# Substitutions in a minibinder against PTS sugar transporter subunit IIA

The target was PTS sugar transporter subunit IIA from a Phycisphaerae bacterium.

Target sequence: MTELTEYLTPERVVVLKSVTKADALGELVDVLVATDGGVSAEELIKEVWKREDLMSTGIGNGLAIPHVRMSGIRLAAMVVGVSRAGIDDYESLDKKPVHIIVLIAAPEGAHETYIRMLAKVADVLKEDTLRQAAIEADEPATIHRILTEGKA

Starting binder sequence: MKKEEELKKKLEFLENKLEFLLDKYQEVKEKLEEFKRNGKENSEEYKEVEKELYKLENQFDIVMSGYLSVAFQNGDSKGIYDFLEELYKKLQ

All structures and binding changes described here were predicted by computation, not observed experimentally.

## K29Y+S65I+L68P

The predicted outcome of K29Y+S65I+L68P was a large loss of binding. Y29 in helix 1 kept a hydrogen bond to the backbone of target G109. In helix 2, I65 packed against target M55 and T57, while P68 exchanged target I59 for L118. The binder shifted, and its S69 lost a hydrogen bond to the backbone of target I59. Proline may have distorted the helix, although it was not tested alone.

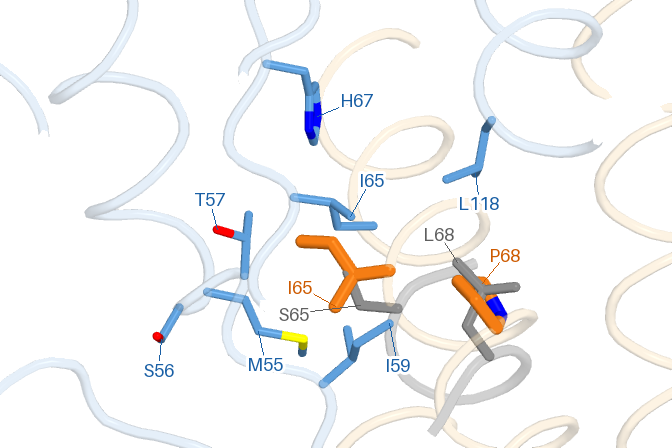
S65I and L68P near target M55, T57, I59 and L118, with old side chains in gray, new ones in orange and target residues in blue. Each close-up shows one of several predicted models, with close polar atoms joined by dashes; the text counts only contacts that most of the models share.

## Y25F+I62V+Y88I

The Y25F+I62V+Y88I mutant was predicted to be better able to bind and became the parent. F25 and V62 preserved packing against target H111 and M55, respectively. In helix 3, I88 gave up the tyrosine's hydrogen bond to target R116 but added packing against I115, suggesting that a compact nonpolar group suited this site. Elsewhere, binder E57 and Q92 gained hydrogen bonds to target H111 and E112, respectively.

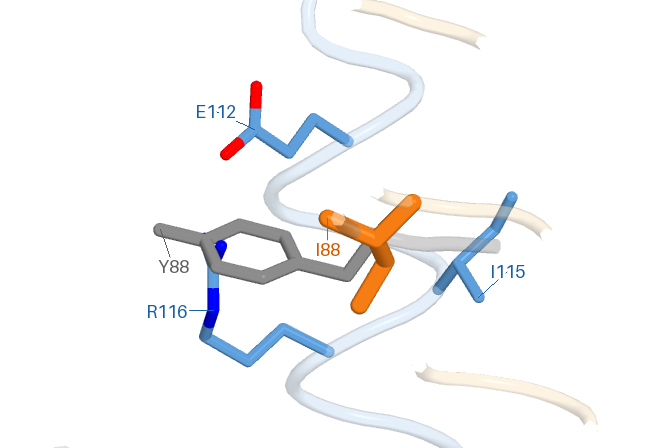
Y88I beside target E112, I115 and R116.

## I88V

Once I88V was introduced, the modelled interaction strengthened, and this mutant became the parent. Valine, one carbon smaller, still packed against target I115 and R116 but no longer against E112. It may have fitted more easily against the target helix, though the contacts alone did not explain the gain.

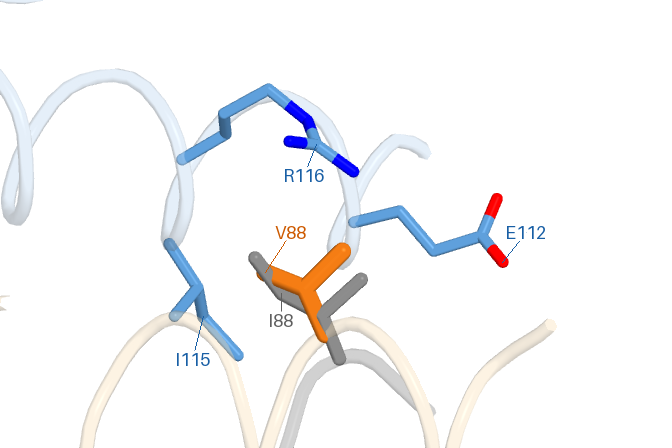
I88V beside target E112, I115 and R116.

## S77A

With S77A, the binder was expected to bind much as before, and the parent was retained. Both side chains packed against target K126 from helix 3, so the serine hydroxyl appeared dispensable.

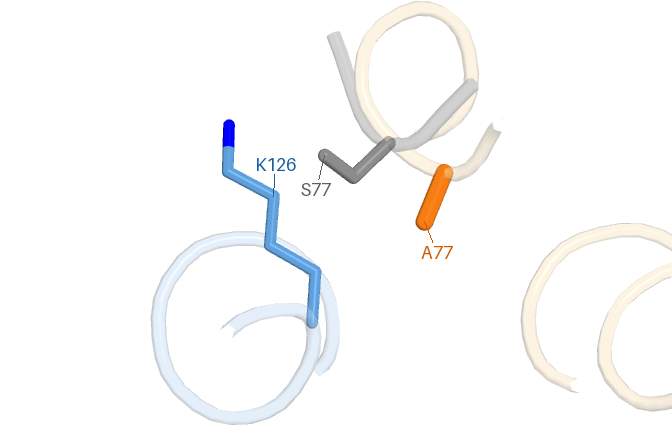
S77A beside target K126.

## L68I+E85K+Q92L

In summary, L68I+E85K+Q92L was a major predicted setback. I68 packed against target I59 and L118, which leucine had only grazed. However, K85 made no stable contact and put a positive charge where glutamate had lain near target R116. L92, at the binder's C-terminus, largely lost the glutamine's packing against target E112. Either change could have outweighed the added packing.

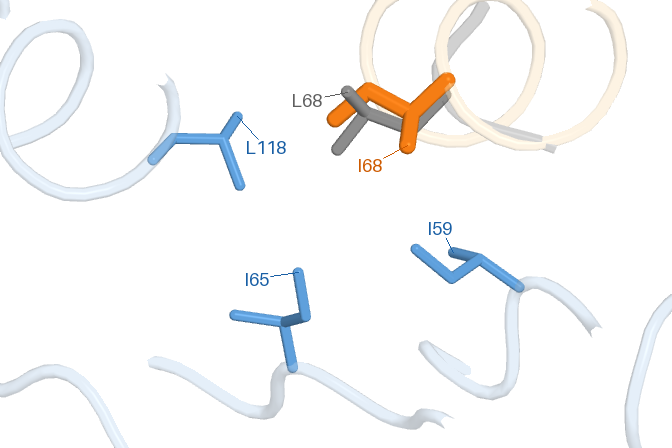
L68I among target I59, I65 and L118.

## K24R

Incorporating K24R left predicted affinity essentially unaltered, and it was not carried forward. Neither lysine nor arginine at this helix 1 position made lasting contact with the target, consistent with a conservative exchange outside the interface.

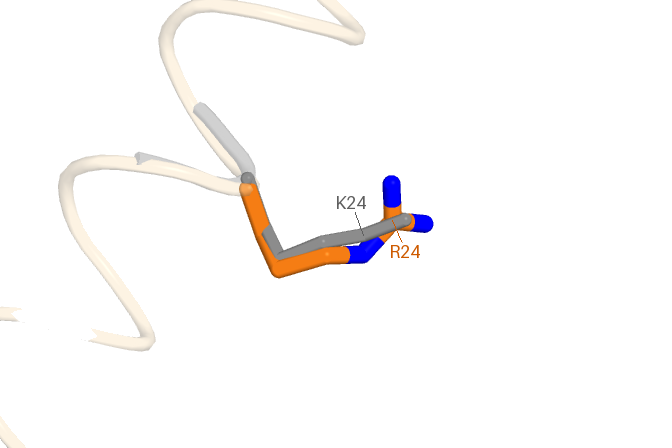
K24R, with no target residue close enough to be drawn.

## E57H+N58I+L84M

The computed outcome of E57H+N58I+L84M was a large loss of binding. H57 in helix 2 packed against target R69 and H111 but lacked the glutamate's hydrogen bond to H111. I58 touched target L54, as asparagine had. M84 in helix 3 kept target L118 and A119 but lost I115. The missing hydrogen bond and reduced nonpolar packing were both plausible causes.

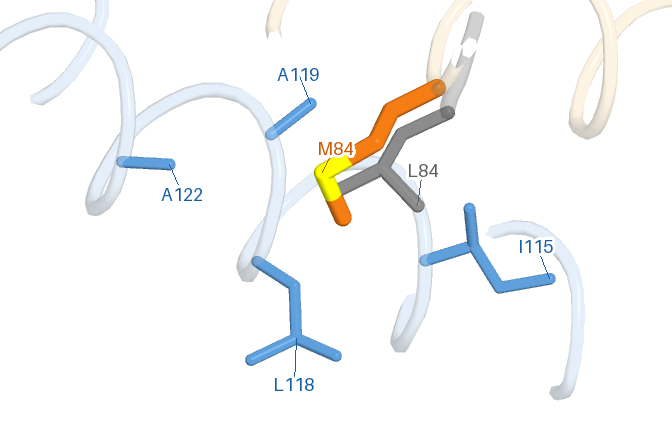
L84M near target I115, L118, A119 and A122.

## F25S+N58W+F60D

The F25S+N58W+F60D mutant was predicted to be far less able to bind, and no reliable complex could be modelled. In the parent, F25, N58 and F60 had rested against target H111, L54 and I115, respectively. Removing both aromatic rings, placing a charge by nonpolar I115 or crowding L54 with tryptophan could each have disrupted the interface.

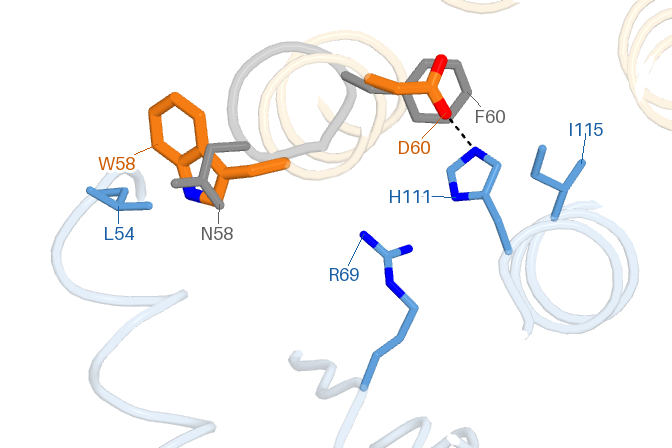
N58W and F60D with target L54, R69, H111 and I115.

## S65K+G66Y+F72Q

Once S65K+G66Y+F72Q was introduced into helix 2, the modelled interaction weakened sharply. K65 traded the serine's hydrogen bond to target R51 for bonds to the backbone of M55 and S56, and Y66 packed against target M55. Polar Q72 lost the phenylalanine's packing against target L63, A122, L125 and K126. Vacating this largely hydrophobic patch probably cost more than the new contacts returned.

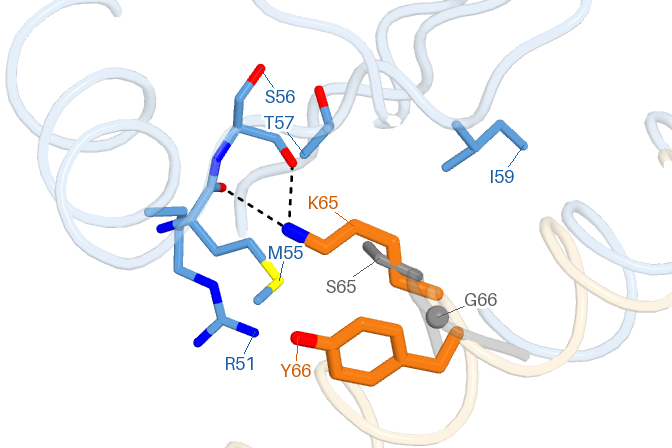
S65K and G66Y near target R51, M55, S56, T57 and I59.

## S77D+I80Y+E85M

With S77D+I80Y+E85M in helix 3, the binder was expected to bind about as well as the parent, which was kept. D77 formed a backbone-mediated hydrogen bond with target K126. Y80 packed against target A122 and bonded to its backbone, while M85, like glutamate, only brushed target R116 and A119. These additions may have been offset as binder V62 and L84 lost contact with target L54 and L118, respectively.

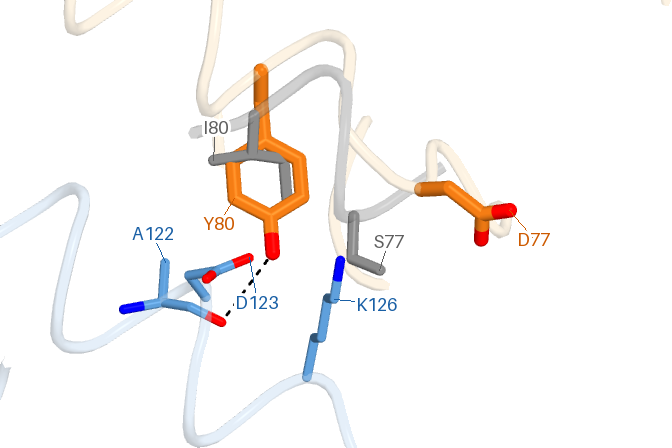
I80Y and S77D near target A122, D123 and K126.

## E57Q+S65M+K90R

Overall, E57Q+S65M+K90R was a predicted improvement and became the parent. Q57 retained the hydrogen bond to target H111 and added packing against R69 and H111. M65 gave up the serine's bond to target R51 and packed against T57, I59, H67 and L118, a mostly uncharged surface compatible with a flexible nonpolar chain. R90, like the lysine before it, made no stable contact. The gain therefore probably arose at position 57, 65 or both.

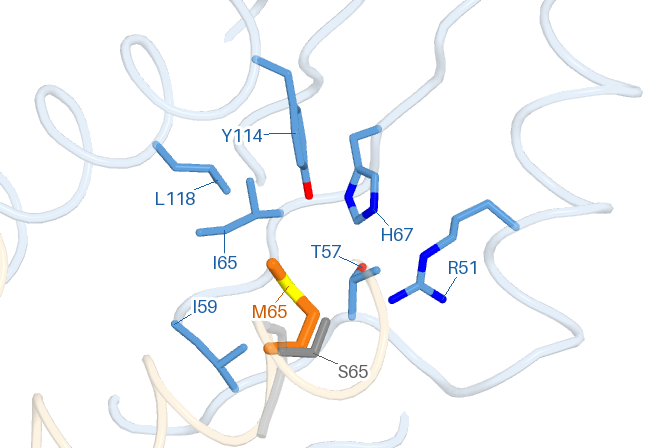
S65M among target R51, T57, I59, H67 and L118.

## F25Y+M64F+D76E

Incorporating F25Y+M64F+D76E greatly reduced predicted affinity. Y25 still packed against target H111, and loop position 76 remained out of contact. F64 in helix 2 reached target I115 as well as L118, but binder M65 lost L118, D61 switched its salt bridge from target R69 to R51, and Y81 lost its hydrogen bond to target E3. The rigid ring at position 64 may have displaced neighbouring contacts.

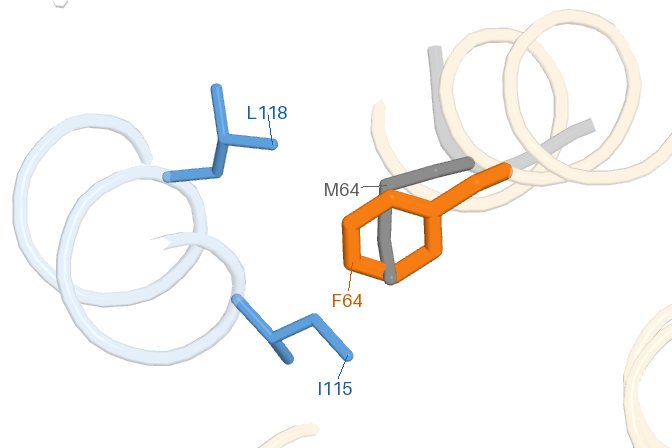
M64F beside target I115 and L118.

## Y81K

The predicted outcome of Y81K was no real change in binding, so the parent stood. In helix 3, tyrosine had hydrogen-bonded to target E3 and packed against A119 and D123. Lysine lost A119 but formed salt bridges with E3 and D123, apparently an even exchange at this acidic site.

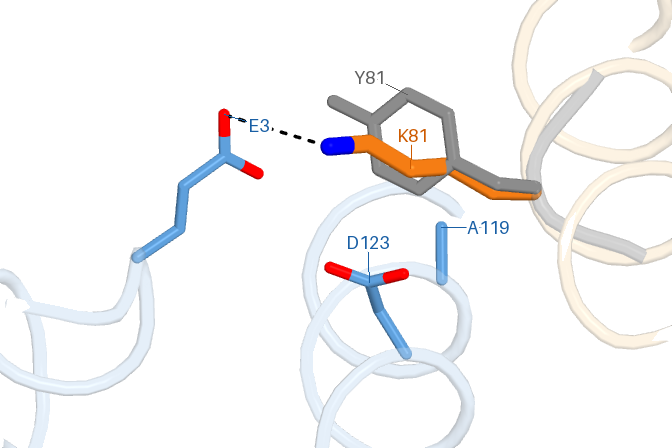
Y81K near target E3, A119 and D123.

## M65T+D76H+S77A

The M65T+D76H+S77A mutant was predicted to be about as able to bind as the parent and was not adopted. T65 exchanged the methionine's broad packing for a hydrogen bond to target R51 and contact with M55. H76 stayed clear of the target, and A77 still touched target K126. Binder L68 gained packing against target I59, which may have compensated. Methionine thus appeared not to be essential at position 65.

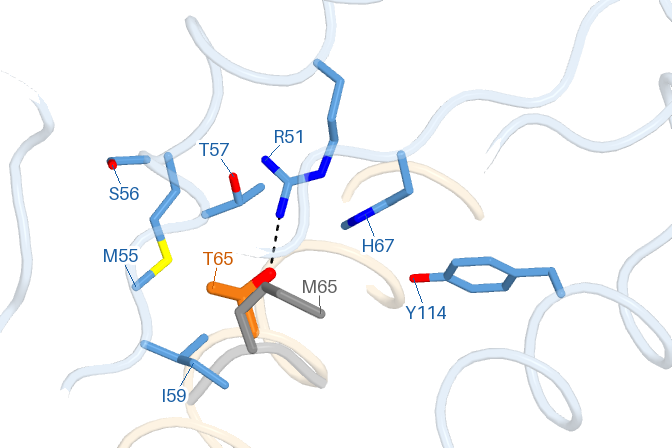
M65T near target R51, M55, T57, I59 and H67.

## E85A+V88T+Q92L

Once E85A+V88T+Q92L was introduced, the computed interaction weakened greatly. A85 lost a marginal contact with target R116. T88 packed against target E112, I115 and R116 as valine did in this parent, but brought a hydroxyl toward nonpolar I115. L92 could not keep the glutamine's hydrogen bond to target E112. Q92L had also appeared in an earlier mutant with a large predicted loss, which implicated it without isolating it.

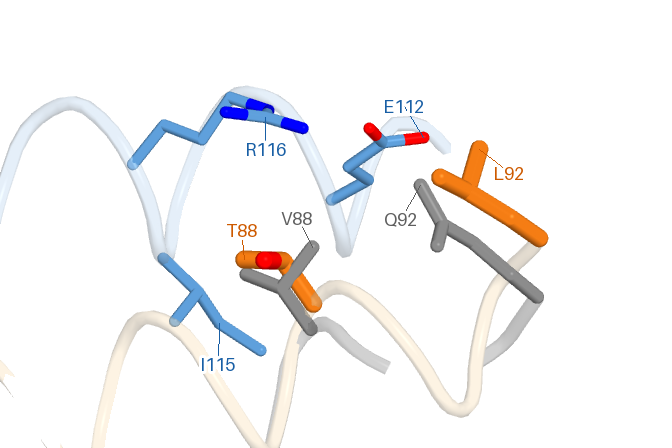
V88T and Q92L beside target E112, I115 and R116.

## Final design and interface requirements

The best design carried Y25F+E57Q+I62V+S65M+Y88V+K90R. It had a confidently modelled interface and was predicted to bind far better than the starting binder.

Final binder sequence: MKKEEELKKKLEFLENKLEFLLDKFQEVKEKLEEFKRNGKENSEEYKEVEKELYKLQNQFDVVMMGYLSVAFQNGDSKGIYDFLEELVKRLQ

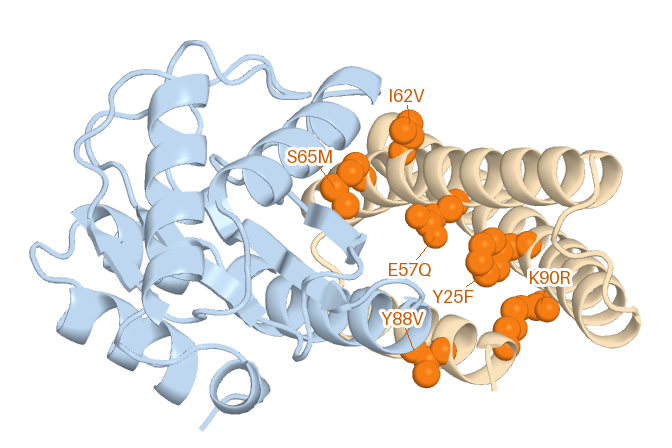
The final complex, with the target in pale blue, the binder in pale orange and side chains differing from the start as orange spheres.

The predictions favored nonpolar coverage of target I115 and L118 by binder F60, M64, L84, L87 and V88, with F72 on the patch around target L63, A122 and L125. Position 88 preferred a small hydrophobic side chain, and valine over isoleucine was the only gain traced to a single substitution. Binder F25 and L91 packed against target H111, and V62 against target M55.

Around this core, the favored designs kept hydrogen bonds from binder E57 or Q57 to target H111, Q92 to target E112, and S69 to the backbone of target I59. Binder D61 paired with target R69 in the final design; a salt bridge to R51 recurred in mutants predicted to bind much worse and was no sign of progress. Position 65 accepted methionine or threonine, position 81 tyrosine or lysine, and position 77 serine, alanine or aspartate.

The predictions argued against proline within helix 2, polar replacements for F25, F60, F72 or V88, a ring at position 64 and leucine at position 92, although each was tested only alongside other substitutions.